The starting design is a minibinder of 84 residues that lies across serine acetyltransferase from Staphylococcaceae, touching it with three helices.

Target sequence: MFSELKEDLNVNYSLISKMVIAHYRLGNYAYRKDYKSLILLYKMLKGAIKAISNSDIHPTAQIGERFRLEHDGIGVVIHSTAVIGNDCRMFHQATIGINDFKSEQAASIGDNVMIGTGTKIIGDLEIGNNVKIGANAVVTKNVPDNSVAVGIPAQIVEPELVA

Starting binder: GLLELYKKMNFAGQVLFLFVLYLAFIFKVVIPLYLERRRNPPADAYPDGGYSDEDYFWEWLTANAGRMTKEEIREAVREFERRQ

Here is the predicted structure of the unmutated complex.
């Protein structure tokens, strides 16, 4: 918990984004260890965090190291089953959710992914490493490594093969 | 000091102590941040709305992607990254 939090604080610069990510790390640790006193503390703080950021990052989501929230993480939603790798950036108003009609699982996202503002990543998807998801994209298909996803619905633009 | 006093309290006393600290946190940290957020929203804080070149690029790309080929999109992203 503390080493992950320290690295998160080094990549999140605003006070609000620091508070949002710290609250998630507290919740994630509390639920993983089933420490009831920490779970209570997490729940008491949740109302305050929601009031200042309107974010909803579920504590059971698995988020890797150095997770950066742009623009205070305002309006960010991350489902309980989401998996996010290391060195990811998530812009405001973005959502990682499920498609209730198909699966109870949210996306599994690799390392070094940029999730643009207003993006909707919906369903049991695999998003690779080094992916950039453009603003307001609606992603409902897998995204290979090193690709760009833009548009509604998202157009997947794979890298050009170069020597 | 206060830590030693806290440890000597019964459970009800400890709950009350934590609740008072929680209220202090609400009134001295949370409420001021909430009011500052309302008074100075990020989009209204600067003439350009607080957006960076990165924010504008990705919004521009989304607006134009439907009229662009995949190669044009690759070139736009490569050009943006080269300038960073």
């Amino acid at each position: 918990m503390f080493s992950e939090l320290k690295e998160d604080l080094n990549v999140n610069y605003s006070l609000i984004s620091k508070m949002v990510i710290a609250h998630y790390r507290l919740g994630n640790y509390a639920y993983r260890k089933d420490y009831k006193s920490l779970i209570l503390l997490y729940k008491m703080l949740k109302g305050a965090i929601k009031a200042i950021s309107n974010s909803d990052i579920h504590p059971t989501a698995q988020i890797g190291e150095r997770f950066r929230l742009e623009h205070d993480g305002i309006g960010v939603v991350i489902h309980s089953t989401a998996v996010i790798g290391n060195d990811c950036r998530m812009f405001h108003q973005a959502t990682i959710g499920i498609n209730d009609f198909k699966s109870e699982q949210a996306a599994s996202i690799g390392d070094n992914v940029m999730i643009g503002t207003g993006t909707k990543i919906i369903g049991d998807l695999e998003i690779g490493n080094n992916v950039k998801i453009g603003a307001n994209a609606v992603v409902t298909k897998n995204v290979p490594d090193n690709s760009v996803a833009v548009g509604i619905p998202a157009q997947i633009v794979e890298p050009e093969l170069v020597a | 000091g206060l830590l030693e006093l806290y440890k000597k309290m019964n459970f009800a006393g400890q709950v009350l102590f934590l609740f008072v600290l929680y209220l202090a946190f609400i009134f001295k940290v949370v409420i001021p941040l909430y009011l500052e957020r309302r008074r100075n929203p990020p989009a209204d804080a600067y003439p350009d709305g607080g957006y960076s070149d990165e924010d504008y690029f990705w919004e521009w790309l989304t607006a134009n992607a439907g009229r662009m080929t995949k190669e044009e999109i690759r070139e736009a992203v490569r050009e943006f990254e080269r300038r960073q």

The binder's second helix rests on a largely nonpolar patch that includes the target's Leu15, Met19, Met44 and Leu45. The third crosses a group of target loops, setting its Trp58 against Met114, Lys132, Gly134 and the strand residue Val148. The fourth follows the target's C-terminal stretch around Val157. All structures here are computed, and every verdict on binding rests on a prediction of the interface, with nothing measured.

The first variant has alanine in place of Leu61 and valine in place of Thr62, and it underperforms the starting design in silico. In that design, the incumbent for now, Leu61 packs against the target's Val150 and Thr62 hydrogen-bonds to the backbone of its Ala135. Alanine shortens the nonpolar contact, while valine keeps threonine's shape without its hydroxyl. Either loss could matter, and the variant finds no reliable placement from which to judge.

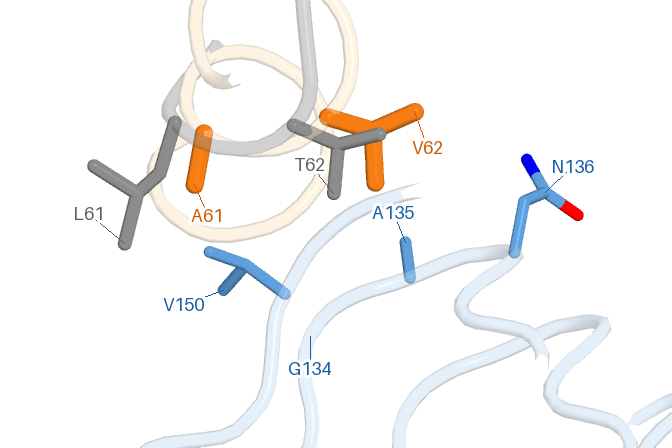
Valine in place of Thr62 and alanine in place of Leu61 near the target's Ala135 and Val150, with old side chains gray, new ones orange and target residues blue. Here and below, any dashes link polar atoms that lie close in one sampled model; only those that persist from model to model count as bonds in the text.

With lysine in place of both Glu54 and Glu81, the design underperforms in silico. These glutamates form salt bridges with the target's Arg89 and Lys132, respectively. Reversing both charges would put positive groups opposite positive groups, a plausible reason why the model cannot settle on a pose.

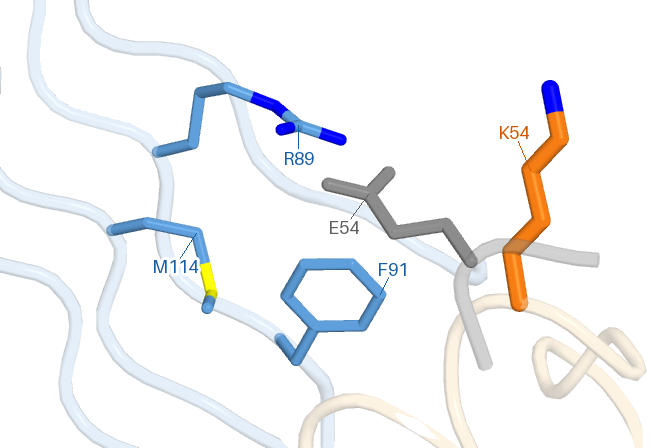
Lysine in place of Glu54, laid onto the earlier pose beside the target's Arg89, Phe91 and Met114.

Arginine in place of Tyr34, together with phenylalanine in place of Arg74, also underperforms in silico. Tyr34 packs against the target's Ala51. Arg74 lies along the target's Val157 and Glu160 and hydrogen-bonds to the backbone of Glu158, which a phenyl ring cannot do. The variant's position is uncertain, and the two mutations cannot be weighed separately.

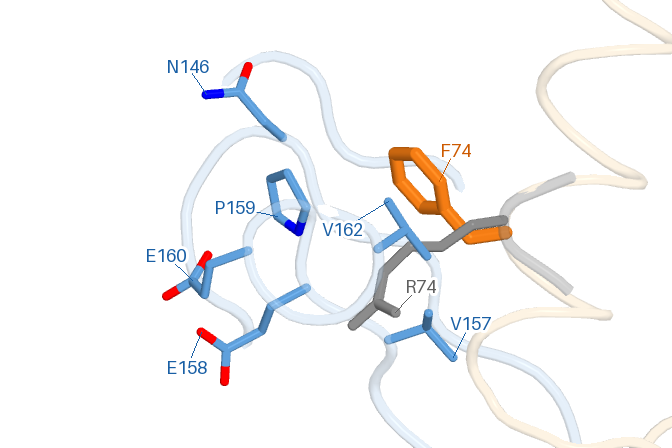
Phenylalanine in place of Arg74, with the target's Val157, Glu158, Pro159 and Glu160.

The next variant carries phenylalanine in place of Trp58 and isoleucine in place of Arg74; in silico it underperforms the incumbent. The smaller ring would cover less of the target surface between Met114 and Val148, and isoleucine has neither arginine's reach nor its hydrogen-bond donors. No dependable complex emerges, so both explanations remain inferences.

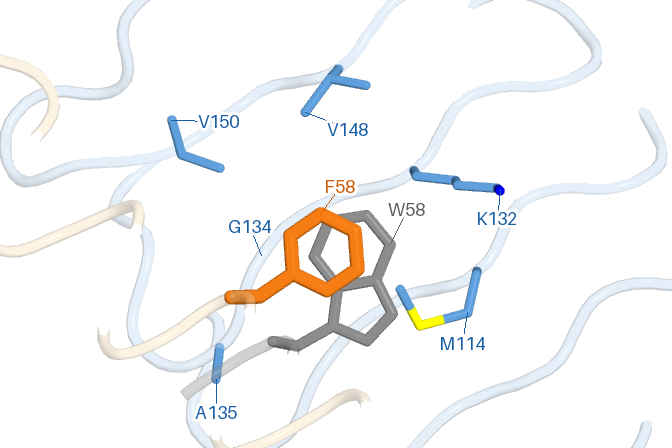
Phenylalanine in place of Trp58 among the target's Met114, Lys132, Gly134 and Val148.

Glutamine in place of Glu54 and serine in place of Thr62 leave the design about level with the incumbent in silico. Gln54 gives up the salt bridge to the target's Arg89 but still packs on Phe91. Ser62 loses threonine's packing against Ala135 yet keeps the hydrogen bond to its backbone, and the second helix sheds some nonpolar contact. Set beside the lysine and valine tried earlier, this suggests that position 54 tolerates a neutral residue and that the hydroxyl is the useful part of Thr62. Neither mutation is kept.

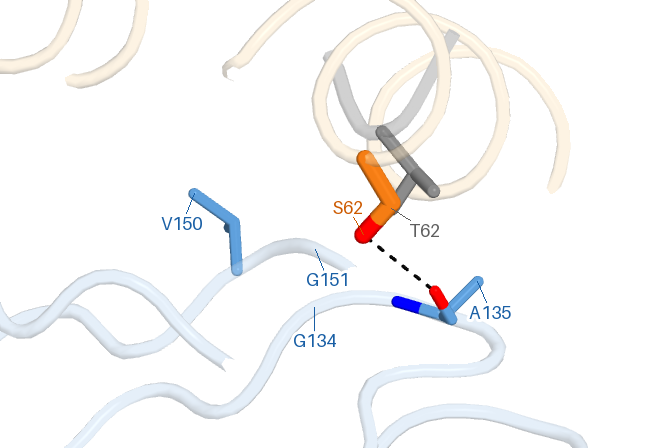
Serine in place of Thr62, beside the target's Gly134, Ala135 and Val150.

A variant with glutamine in place of Glu59 and leucine in place of Ala65 roughly matches the incumbent in silico. Position 59 only grazes the target's Thr117 and Ala135, before and after. Leu65 packs on the target's Val150 as alanine does, but the binder's Leu61 loses its contact with that valine and Thr62 its packing on Ala135. The added bulk may simply trade one contact for another, and the incumbent stays.

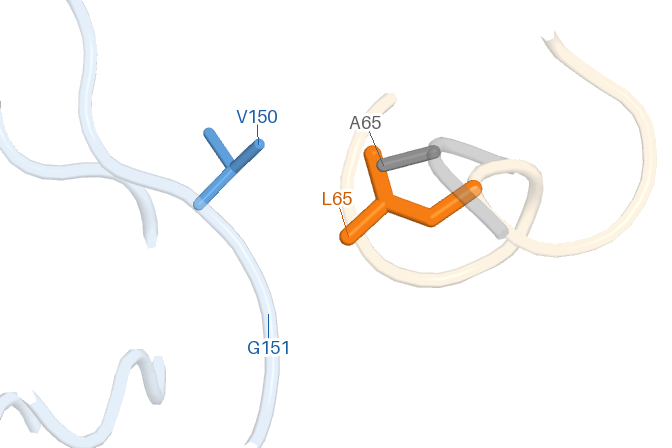
Leucine in place of Ala65, next to the target's Val150 and Gly151.

Glutamine in place of Arg74 and phenylalanine in place of Val77 give a variant that underperforms in silico. Glutamine can donate hydrogen bonds, but it is shorter than arginine and brings no positive charge to the target's acidic Glu158 and Glu160. Val77 sits against the target's Val148, where a ring may be too large. With no trustworthy pose, the cause stays open.

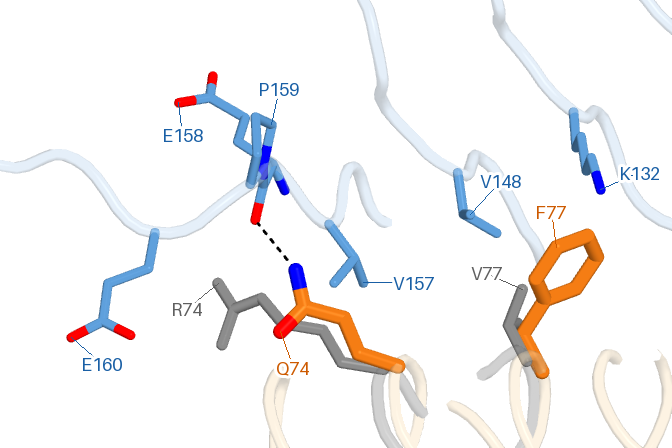
Glutamine in place of Arg74 and phenylalanine in place of Val77, near the target's Val148, Val157 and Glu158.

When histidine stands in place of Asp55 and arginine in place of Ile73, the design again underperforms in silico. Asp55 hydrogen-bonds to the target's His71, and Ile73 packs against its Val157. Histidine changes the charge and geometry of the first contact, while arginine brings a charge to the nonpolar second one. Either could account for the model's failure to place the binder with confidence.

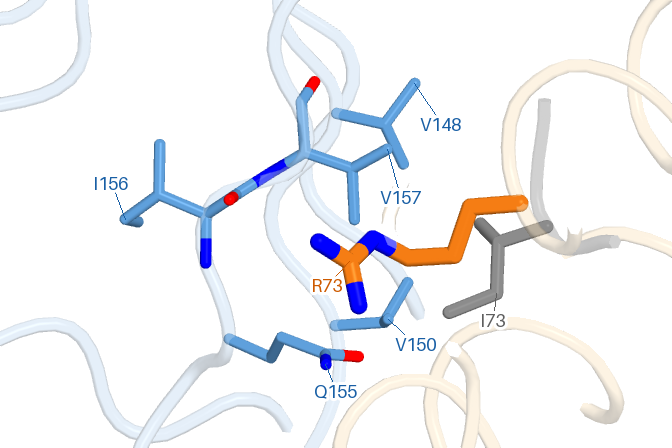
Arginine in place of Ile73, laid onto the earlier pose near the target's Val148, Val150 and Val157.

Valine in place of both Leu33 and Ile73 makes little difference in silico. Leu33 touches the target's Leu15, Met19 and Ile52, whereas Val33 keeps Leu15 and picks up Ile16. Val73 still reaches the target's Val157, suggesting that a somewhat smaller nonpolar side chain serves there. The binder's Glu81 loses its packing against Lys132, and the mutations are not carried forward.

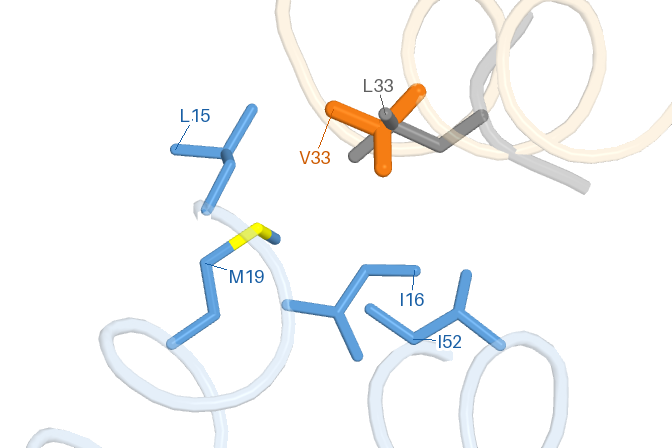
Valine in place of Leu33, with the target's Leu15, Ile16, Met19 and Ile52.

Histidine in place of Tyr51 and arginine in place of Glu59 likewise run about even with the incumbent in silico. Tyr51, in a binder loop, just brushes the target's His92, and histidine makes no lasting contact. Arg59 packs on the target's Ala135. Meanwhile the binder's Asp55 exchanges His71 for a hydrogen bond to Thr117, and its Arg37 loses a salt bridge to Asp72. Gains and losses appear to cancel, leaving the incumbent in place.

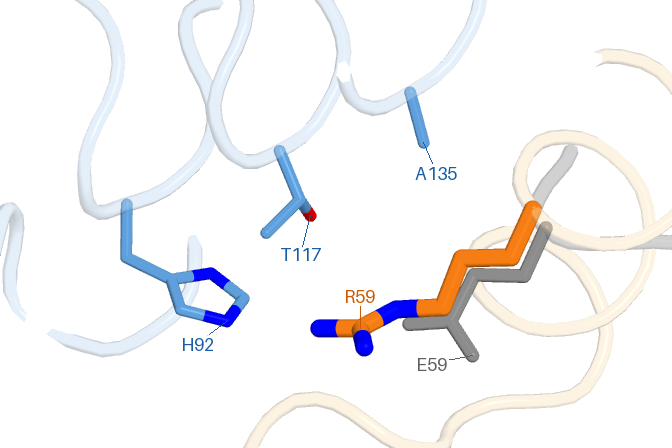
Arginine in place of Glu59, near the target's His92, Thr117 and Ala135.

With aspartate in place of Glu59 and arginine in place of Glu71, the variant neither outperforms nor underperforms in silico to any clear degree. Asp59 stays at the margin of the interface. Glu71 lies close to the like-charged Glu160 of the target, but arginine, although it removes that pairing, finds no steady partner. The pose shifts: the binder's Phe11 and Val15 gain contacts among the target's Lys36, Ser37 and Leu40, while Tyr22, Phe25 and Leu33 each lose packing. This variant too is set aside.

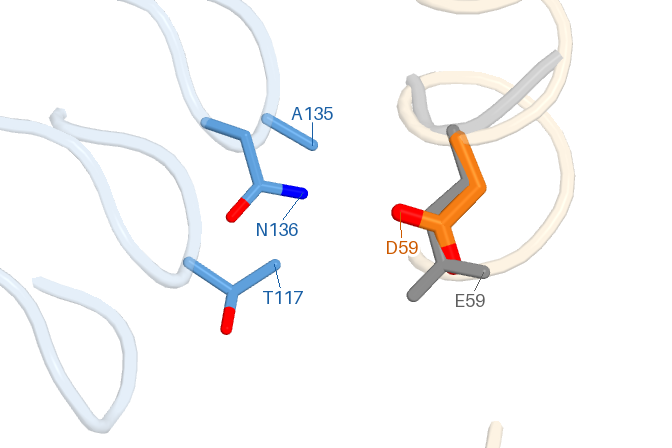
Aspartate in place of Glu59, near the target's Thr117, Ala135 and Asn136.

Leucine in place of both Trp58 and Arg74 underperforms in silico. Leucine offers neither the broad flat face of tryptophan nor the donors that arginine presents to the target's backbone, and the binder has no well-defined position. Every replacement of Arg74 so far has fared this way, though always with a second mutation. Since Trp58 has changed only alongside Arg74, its own importance is inferred mainly from its extensive packing.

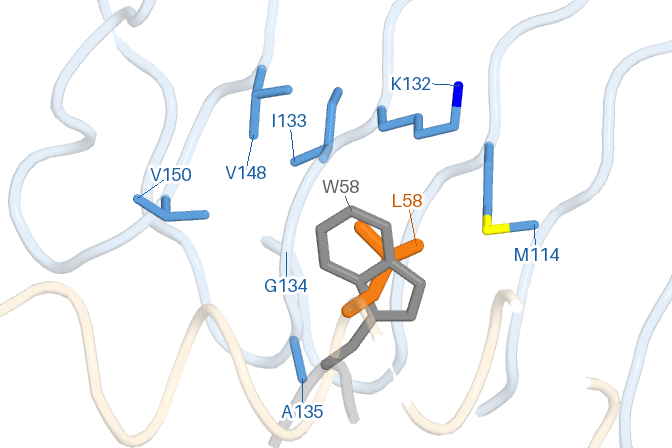
Leucine in place of Trp58 among the target's Met114, Lys132, Gly134 and Val148.

Glutamine in place of Leu33, combined with glutamate in place of Asp55, outperforms the incumbent in silico by a wide margin. The pose shifts, and position 33 leaves the target's Leu15, Met19 and Ile52 to pack on Leu9 and hydrogen-bond with Asn10 and Lys18. An amide suits this partly polar site in a way that leucine or valine cannot. The longer Glu55 keeps the hydrogen bond to the target's His71 and adds packing on Phe91.

Elsewhere, the binder's Phe11 and Val15 meet the target around Lys36, Ser37 and Leu40, while Tyr22 leaves Met44, Phe25 leaves Leu45 and Arg37 leaves Asp72. The same Phe11 and Val15 contacts brought no net gain in the earlier shifted variant, so the new interactions at positions 33 and 55 are the likelier explanation, although the credit cannot be divided. This variant becomes the incumbent.

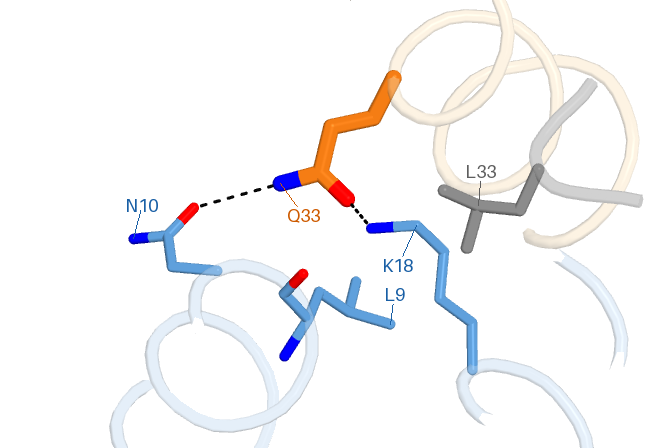
Glutamine in place of Leu33 beside the target's Leu9, Asn10 and Lys18, with the old binder laid onto the new pose.

On that background, threonine in place of Tyr34 and glutamine in place of Arg37 outperform the incumbent in silico. In the shifted pose Tyr34 lies against the target's Ser14, Leu15 and Lys18, and the compact threonine retains Leu15 and Lys18. Arg37 hydrogen-bonds to the target's Asn10, whereas Gln37 packs on Tyr13 and hydrogen-bonds to Lys18. A neutral amide may be a better neighbor for that lysine than another positive charge, though its share of the gain is unknown. The binder's Tyr46 loses packing on Glu70. Both mutations pass into the new incumbent.

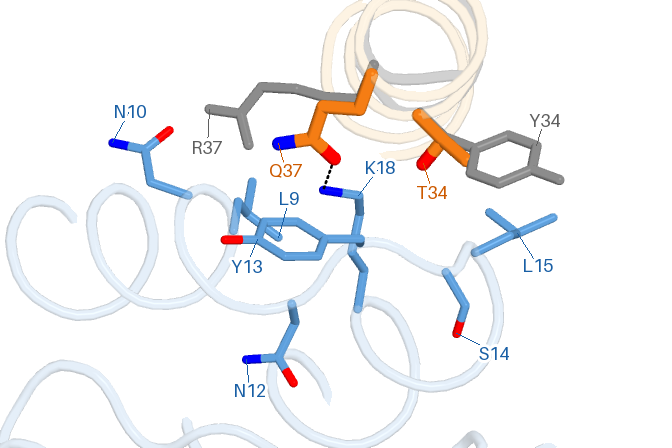
Threonine in place of Tyr34 and glutamine in place of Arg37, near the target's Asn10, Tyr13, Leu15 and Lys18.

Proline in place of Asp44 and methionine in place of Glu59 yield a variant that underperforms in silico. From a binder loop, Asp44 packs against and hydrogen-bonds to the target's Tyr13, and holds Arg68 through a salt bridge and a backbone hydrogen bond. Proline, lacking both the carboxylate and a backbone NH, keeps none of this. The binder's Ala45 also loses Tyr13, and Tyr46 loses Phe91 while gaining a hydrogen bond to Glu70. Met59 packs on Ala135 just as the incumbent's glutamate does, and that position has tolerated several substitutions, so proline is the more probable cause.

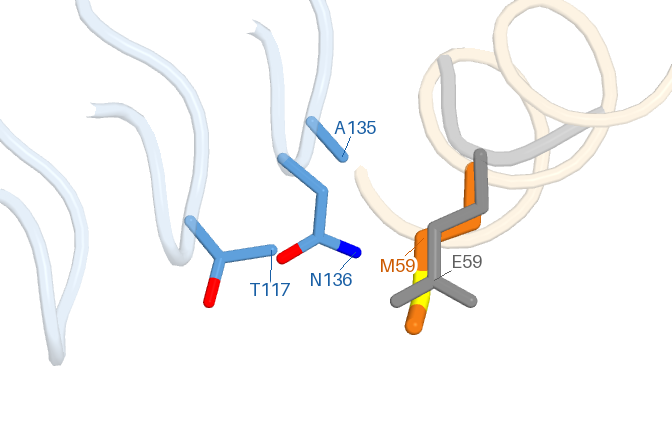
Methionine in place of Glu59, near the target's Thr117, Ala135 and Asn136.

The best design overall is therefore the incumbent carrying Gln33, Thr34, Gln37 and Glu55. It far outperforms the start in silico, and its interface is predicted with confidence.

Final binder: GLLELYKKMNFAGQVLFLFVLYLAFIFKVVIPQTLEQRRNPPADAYPDGGYSDEEYFWEWLTANAGRMTKEEIREAVREFERRQ

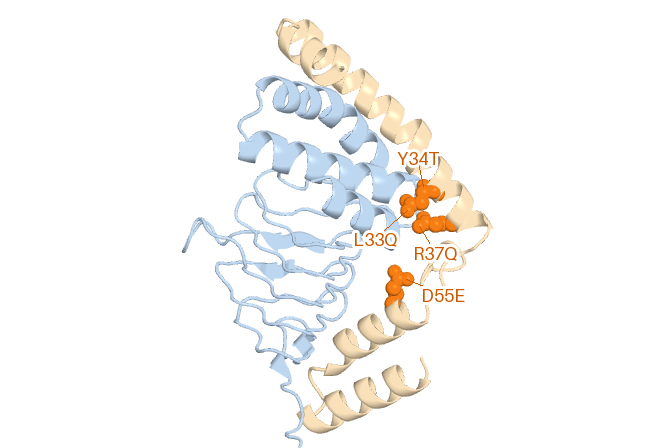
The whole final complex, with the target pale blue, the binder pale orange and the side chains that differ from the start shown as orange spheres.

The predictions favor a binder whose second helix changes character along its length. Nonpolar and aromatic residues such as Phe11, Val15, Leu18, Phe19 and Tyr22 cover the target's helical surface from Lys36 to Leu45. Further along, neutral amides at 33 and 37, with a compact residue at 34, suit the site around the target's Asn10, Tyr13 and Lys18. In the following loop, aspartate at 44 engages the target's Tyr13 and Arg68.

On the third and fourth helices, the predictions favor glutamate at 55 for the target's His71 and Phe91, tryptophan at 58, and a hydroxyl at 62 for the backbone of Ala135. Modest aliphatic side chains at 73 and 77 fit the target's Val157 and Val148, and arginine at 74 reaches the backbone of Glu158. Position 59 appears permissive. With the caution that every mutation was tried in a pair, the changes to avoid are positive charges facing the target's Arg89 and Lys132, a charge at 73, a bulky ring at 77, proline at 44, and replacements that give up Arg74 or shrink Trp58.